Interface edits in a nanobody against a bacterial lumazine-binding protein

The surface that the nanobody covered on its target, a bacterial lumazine-binding protein, was mostly helical, with a hydrophobic patch bordered by glutamates and arginines. All structures and binding outcomes here were computed, not measured.

Target sequence: MHHSSTNDDIAAIQQAALDYLESQHNLDPAQMQRSIHPRMVKRTFWTHRGTGKQYLREASAEEMILLAASYNRDGDKFPATPRKTVEILDVQASVASVKLTADEWIDYMHLVKINDQWTVINVLWAYHDQDLHR

Starting binder: EVQLVESGGGLVQPGGSLRLSCAASGSKDSNGVMAWYRQAPGKGRELVAGITSGGKEWYADSVKGRFTISRDNAKNTLYLQMNSLRPEDTAVYYCAFLEIDEDDGRPRLYWGQGTLVTVSS

A model of the two together, with the target as the first chain:
């Protein structure tokens, strides 16, 4: 680890993003836990159907870990070959910005390296079809 | 609303055992995911073990081989058998229940009030 190169950081960043998405494909909460910082927050906008007012919708690290165990339990949330495109937008020393594109949504991610481990600390996401945010 | 009541915490010597229970009520989602988290003083909350309604289990590396999670779906009760306890297992243990809200598809995470486990000689 003390001899890690920039290529090692790129690979670790990509792996953290892939673990975040693939854990949901695979019903694997341990994989999700490895990908995210315990204080990670996932955010998006949402519309309250009753009032029409928009608000910020959040999910905690704990919610995402347990969601990974259940989201795809019926095998119908993703196609047989799910889309999982990782684009590293920037890396500066121990922080990174990533765009992860899935079949139905995009995750914009911030990652941090702490004690030689890269994890996701922020997710800002949206469905490709923004009318689904209600 | 889901309500969670933990029990079974206490003081135990290193190497000892405890069994935690969590009674859940008020859920409409029989497929909810249940888990144990713990929080030591001055630290963040961390996953200990989880179990799906279908019985799939997962564990934190620090407890594998020592702790066993189980679930009685008929009683909607979660258990944690803790063996070979160590001082670093000292924490407040929280029951968690995650369900997907049928109306908006949003995950809803519920927590119990916690039960203290102290491992000390």
């Amino acid at each position: 680890m003390h001899h890690s190169s920039t290529n090692d950081d790129i690979a670790a960043i990509q792996q953290a993003a892939l673990d975040y998405l693939e854990s949901q494909h695979n019903l694997d909460p341990a994989q999700m836990q490895r990908s995210i910082h315990p204080r990670m927050v996932k955010r998006t906008f949402w519309t309250h159907r009753g009032t029409g007012k928009q608000y910020l919708r959040e999910a905690s690290a704990e919610e995402m870990i347990l969601l990974a165990a259940s989201y795809n339990r019926d095998g119908d949330k993703f196609p047989a070959t799910p889309r999982k495109t990782v684009e590293i937008l920037d890396v500066q020393a121990s922080v990174a910005s990533v765009k992860l594109t899935a079949d139905e949504w995009i995750d914009y991610m911030h990652l941090v390296k702490i004690n030689d481990q890269w994890t996701v600390i922020n997710v800002l996401w949206a469905y490709h079809d923004q009318d689904l945010h209600r | 609303e889901v309500q969670l009541v933990e029990s079974g915490g206490g003081l135990v010597q290193p190497g000892g055992s405890l069994r935690l229970s969590c009674a859940a009520s008020g859920s409409k989602d029989s497929n909810g995911v249940m888990a144990w988290y713990r929080q030591a003083p001055g630290k963040g909350r961390e996953l200990v073990a989880g179990i799906t309604s279908g019985g799939k289990e997962w564990y934190a590396d620090s407890v594998k081989g020592r702790f066993t999670i189980s679930r009685d779906n008929a009683k909607n009760t979660l258990y944690l058998q803790m063996n070979s306890l160590r001082p670093e297992d000292t924490a407040v243990y929280y029951c968690a229940f995650l369900e997907i809200d049928e109306d908006d598809g949003r995950p809803r995470l519920y927590w119990g009030q916690g039960t203290l486990v102290t491992v000390s000689s």

Numbering ran sequentially along each chain, not by an antibody scheme. Initially, binder V33, A35, Y37, W58, L98 and P107 covered the patch formed by target L66, L67 and A69, while binder L109 and W111 lay against target E62.

Trial 1. N31V and L109F replaced a CDR1 asparagine resting on target R73 and a CDR3 leucine against target E62 and E63. Following these edits, the predicted complex was far less stable, and the starting design was retained. The binder could not be placed reliably, so contacts offered no explanation and neither edit could be singled out.

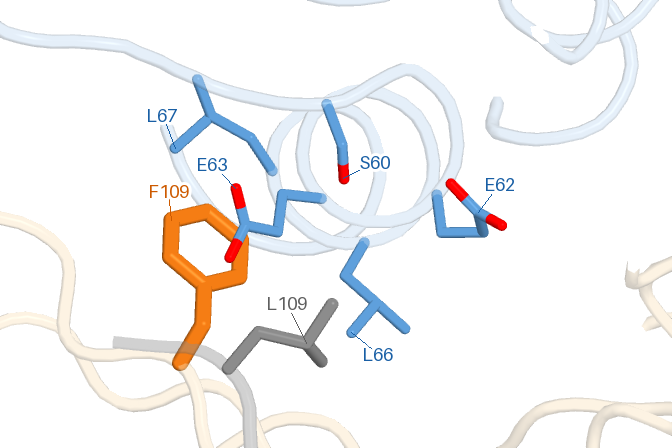
Binder L109F near target E62, E63, L66 and L67, with the old side chain gray, the new one orange and target residues blue. These views use one predicted model apiece and draw its polar contacts as dashes; the discussion ignores those that don't recur across predictions.

Trial 2. G54Y and R106D changed a CDR2 glycine without consistent contacts and a CDR3 arginine beside target R57. The pair tightened the predicted hold on the target and was carried forward. Binder Y54 hydrogen-bonded to the backbone of target A69 and lay against target R73, while binder D106 formed a salt bridge with target R57. Both the added surface and the switch from charge repulsion to attraction plausibly helped.

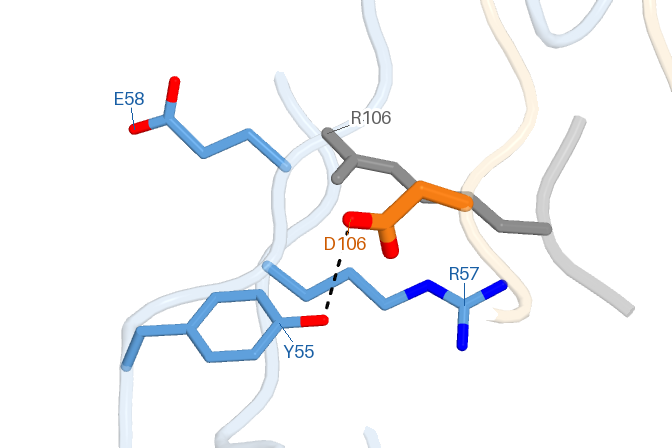
Binder R106D with target Y55, R57 and E58.

Trial 3. W58F and G105D altered a CDR2 tryptophan covering target P29, L66 and A69 and a CDR3 glycine whose backbone hydrogen-bonded to target R57. Predicted affinity went up, and this variant became the running best. Binder F58 kept the tryptophan's partners, D105 hydrogen-bonded to target H48, and binder Y37 gained contacts with target L66 and the E62 backbone. The smaller ring may have seated more easily, but its effect was not separable from the aspartate's.

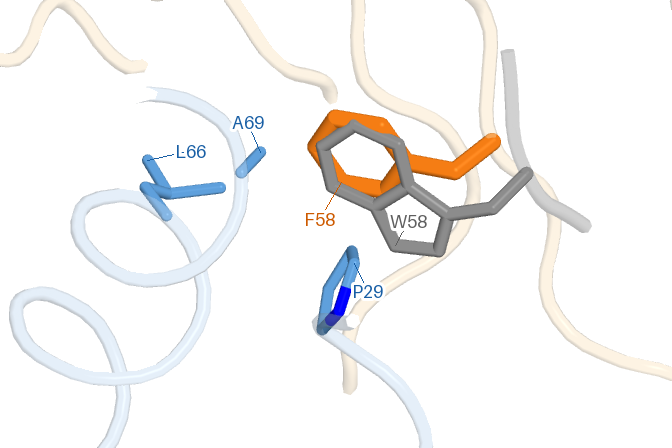
Binder W58F with target P29, L66 and A69.

Trial 4. K56R and D105Y replaced a CDR2 lysine hydrogen-bonded to the backbone of target L27 and the aspartate bonded to target H48. In predicted binding, the variant underperformed the running best and was dropped. Binder R56 rested against target L27, and binder Y105 against target K77. These contacts apparently did not compensate for the lost hydrogen bonds.

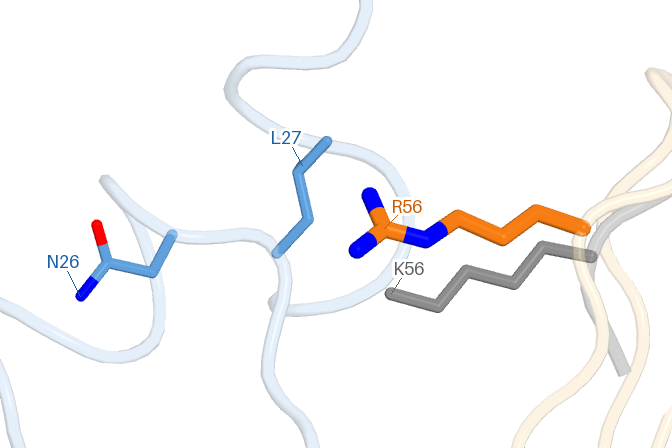
Binder K56R with target N26 and L27.

Trial 5. N31Q and I100L changed the asparagine against target R73 and a CDR3 isoleucine that grazed target L67, S70 and R73. Carrying both, the binder was expected to bind much like the running best, which stayed in place. Binder Q31 only brushed target R73, and binder L100 remained as peripheral as the isoleucine. These conservative edits probably changed too little buried surface to matter.

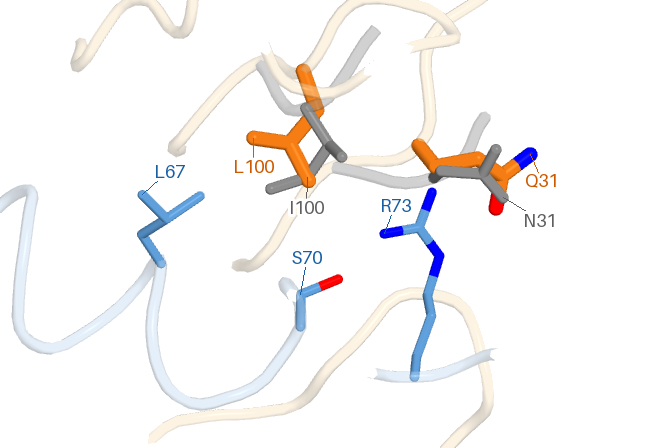
Binder I100L and N31Q with target L67, S70 and R73.

Trial 6. F58L and R108N replaced the ring over target P29, L66 and A69 and a CDR3 arginine near the like-charged target R57. The prediction pointed to a large loss in affinity, and neither edit was kept. Binder L58 reached only target P29, while binder N108 skimmed target E63. Reduced coverage of the hydrophobic patch likely outweighed any relief of repulsion.

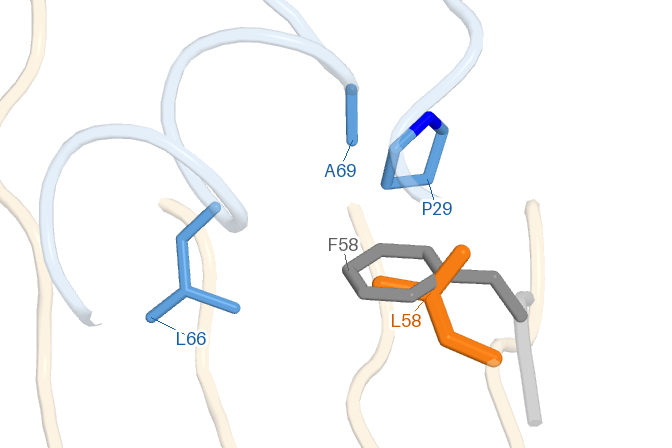
Binder F58L with target P29, L66 and A69.

Trial 7. D103N and L109V changed a CDR3 aspartate in marginal contact with target R57 and the leucine against target E62 and E63. Afterward, the modelled complex was less stable, and the running best stood. Binder N103 grazed target R49. Binder V109 met target E63 and L66, bonding to the former through its backbone, but left target E62, whose backbone also lost its bond to binder Y37. The shorter side chain may have supported this edge less well.

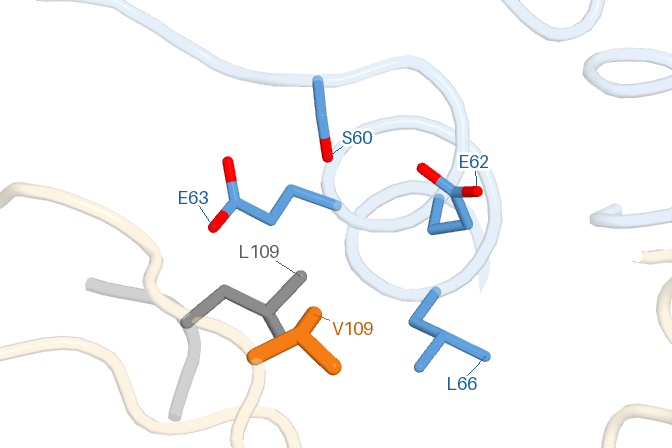
Binder L109V with target S60, E62, E63 and L66.

Trial 8. F58Y and D104G altered the ring over target P29, L66 and A69 and a CDR3 aspartate that hydrogen-bonded to target W46 and Y55 and paired with target R57. They left the predicted hold far looser and were discarded. Binder Y58 lost target L66 and bonded to the backbone of target L27, while binder K56 lost its own bond there. Binder G104 had no lasting contact. A ring pulled aside by its hydroxyl, a more flexible CDR3, or both could have been responsible.

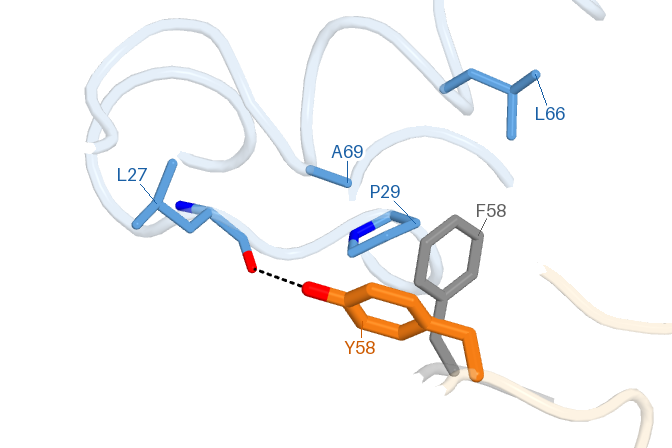
Binder F58Y with target L27, P29, L66 and A69.

Trial 9. E102D and D104T changed a CDR3 glutamate that brushed target R57 and the aspartate engaging target W46, Y55 and R57. Predicted affinity was essentially flat, and the running best was retained. Binder D102 made no persistent contact, and T104 only grazed target R49. A new salt bridge between binder D101 and target R73 may have offset the lost interactions.

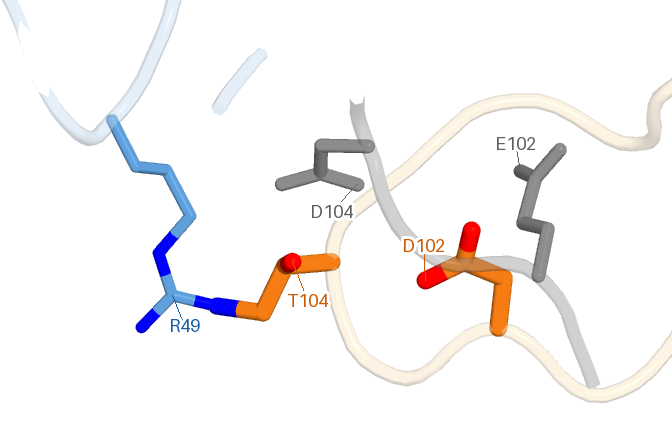
Binder D104T and E102D near target R49, with the old binder laid onto the new pose.

Trial 10. V33I and L98I replaced a CDR1 valine on target L66 and a CDR3 leucine against target E63, L66 and L67. The variant's predicted binding paralleled that of the running best, and it was not adopted. Both isoleucines kept their predecessors' partners, suggesting that similar aliphatic shapes were tolerated. Elsewhere, binder framework residues L47 and D61 gained contacts while binder N31 and T52 lost theirs.

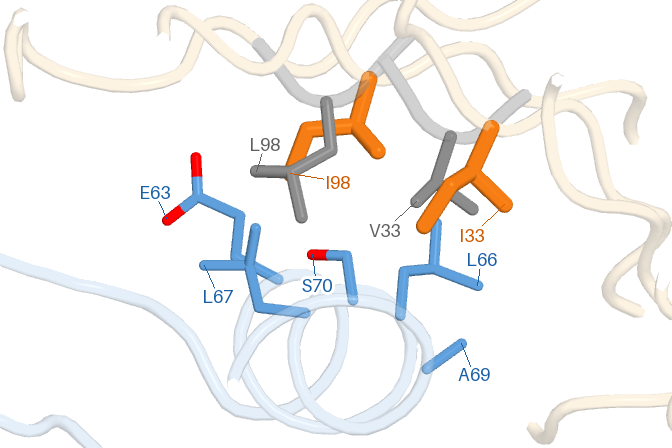
Binder L98I and V33I with target E63, L66, L67, A69 and S70.

Trial 11. G32Y and D104T changed a CDR1 glycine with no regular target partner and the aspartate engaging target W46, Y55 and R57. Carrying these edits, the design was predicted to bind more strongly and became the running best. Binder T104 lay against target W46 and bonded through its backbone to target R57. Binder Y32 made no consistent contact, although binder N31 and Y54 newly engaged target S70. Since D104T had brought no gain alongside E102D, the tyrosine may have acted indirectly through loop shape, but the contacts did not settle this.

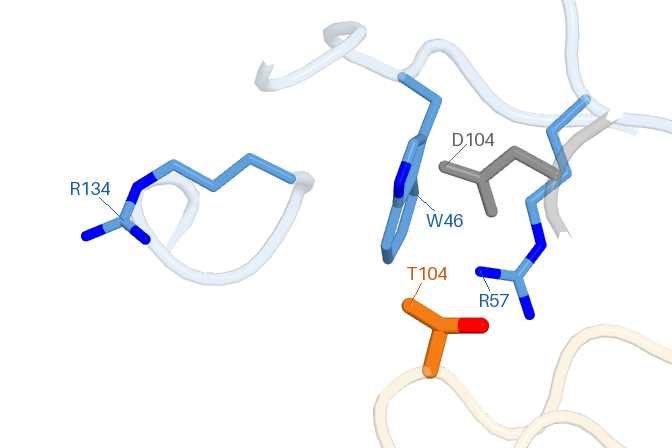
Binder D104T with target W46, R57 and R134, the old binder laid onto the new pose.

Trial 12. A35E and F58Y replaced a CDR1 alanine on target L66 and the ring over target P29, L66 and A69. The computed result was a large loss in affinity, and both edits were dropped. No dependable binding geometry emerged. Forcing a larger, charged side chain against a leucine was plausibly costly, though the tyrosine could also have contributed.

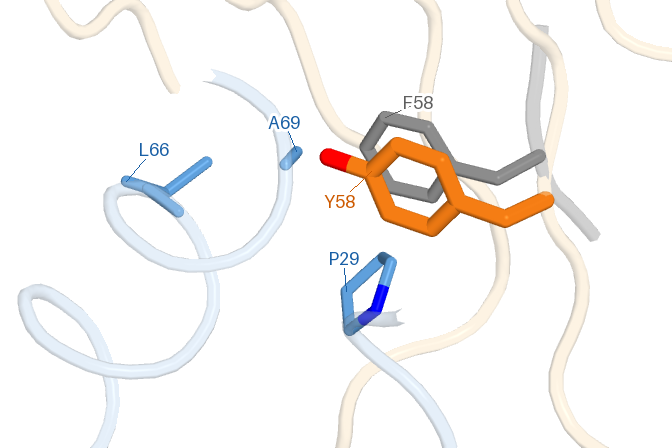
Binder F58Y with target P29, L66 and A69.

Trial 13. L98S and I100V altered the leucine against target E63, L66 and L67 and the isoleucine that now rested on target L67. Following these edits, the predicted complex was less stable, leaving the running best unchanged. Binder V100 still met target L67, but binder S98 retained only target L66, and binder N31 and Y54 lost their contacts with target S70. A small polar residue probably covered the hydrophobic patch poorly.

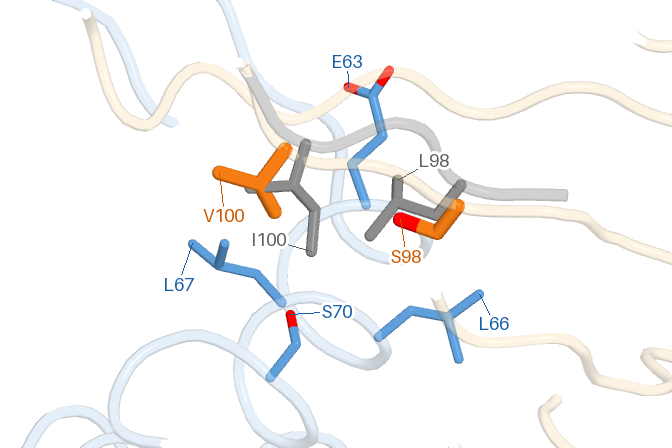
Binder L98S and I100V with target E63, L66, L67 and S70.

Trial 14. Y54W and D106E replaced the tyrosine contacting target A69, S70 and R73 and the aspartate paired with target R57. They left the predicted hold about as it was and were not carried forward. Binder W54 stayed against target S70 and R73 without the bond to the A69 backbone. Binder E106 still touched target R57 but traded the salt bridge for a hydrogen bond to target Y55. New contacts from binder Y37 and L47 may have balanced these losses.

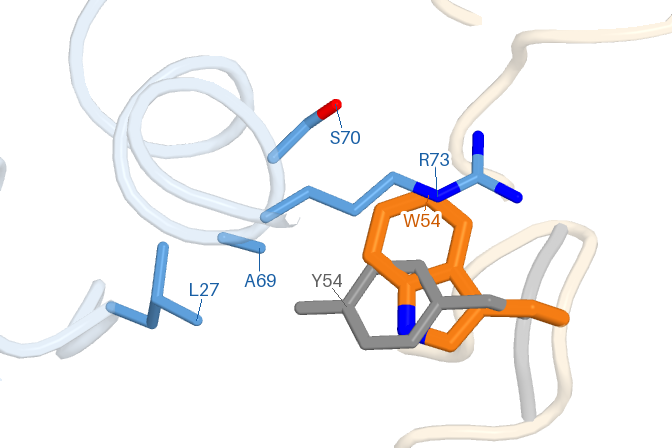
Binder Y54W with target L27, A69, S70 and R73.

Trial 15. L98Y and D106E changed the leucine against target E63, L66 and L67 and, again, the aspartate paired with target R57. Predicted affinity went down, so the running best remained. Binder Y98 kept the leucine's partners, but E106 scarcely reached target R57. Contacts with target S70 were lost, as was that of binder I100 with target L67. The bulky ring may have displaced its neighbours, a reading consistent with D106E having been tolerated alongside Y54W.

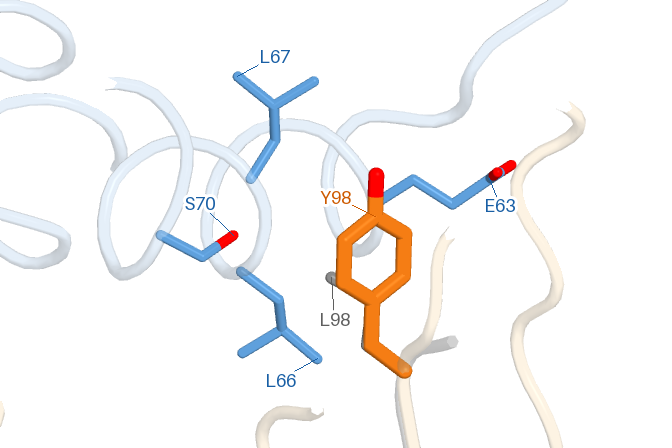
Binder L98Y with target E63, L66, L67 and S70.

Trial 16. F58L and L109N replaced the ring over target P29, L66 and A69 and the leucine that lay against target E62 and E63, bonding to the latter through its backbone. The variant's predicted binding fell far short of the running best, and it was discarded. Binder L58 and A35 both lacked contact with target L66, while binder N109 touched only target E63, without the hydrogen bond. Diminished nonpolar contact at both sites was the likely cause.

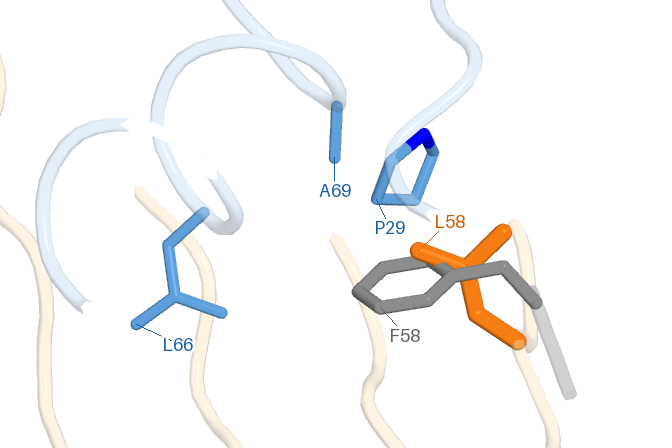
Binder F58L with target P29, L66 and A69.

The overall best design came from trial 11. It carried G32Y, G54Y, W58F, D104T, G105D and R106D, had a confidently modelled interface, and was predicted to bind far better than the starting design.

Final binder: EVQLVESGGGLVQPGGSLRLSCAASGSKDSNYVMAWYRQAPGKGRELVAGITSYGKEFYADSVKGRFTISRDNAKNTLYLQMNSLRPEDTAVYYCAFLEIDEDTDDPRLYWGQGTLVTVSS

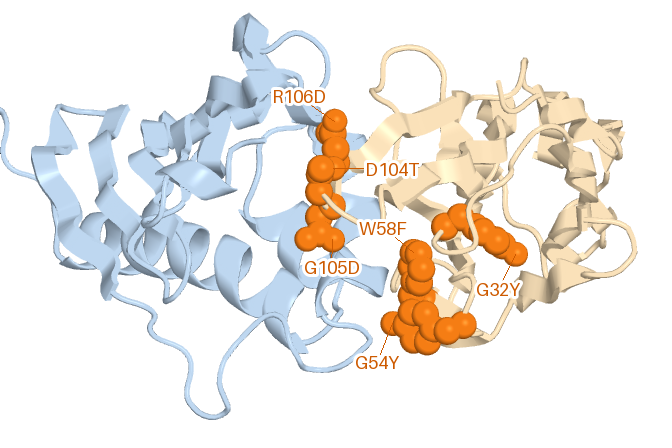
The final complex, with the target pale blue, the binder pale orange and side chains differing from the start as orange spheres.

Overall, the predictions favored close nonpolar coverage of target L66, L67 and A69, although paired edits left each positional preference an inference. On the binder, this meant phenylalanine at 58, leucine or isoleucine at 98, valine or isoleucine at 33 and a small alanine at 35, with leucine at 109 against target E62 and E63.

Around that core, they favored an aromatic residue at binder 54 against target S70 and R73, and acidic residues facing the basic rim: binder D106 at target R57, and binder D105, which finally paired with target K77. Threonine at binder 104, beside target W46, was favored together with tyrosine at binder 32, whose role remained unexplained. The binder residues to avoid, by these predictions, were arginine at 106, leucine or tyrosine at 58, glutamate at 35, serine or tyrosine at 98, and phenylalanine, valine or asparagine at 109.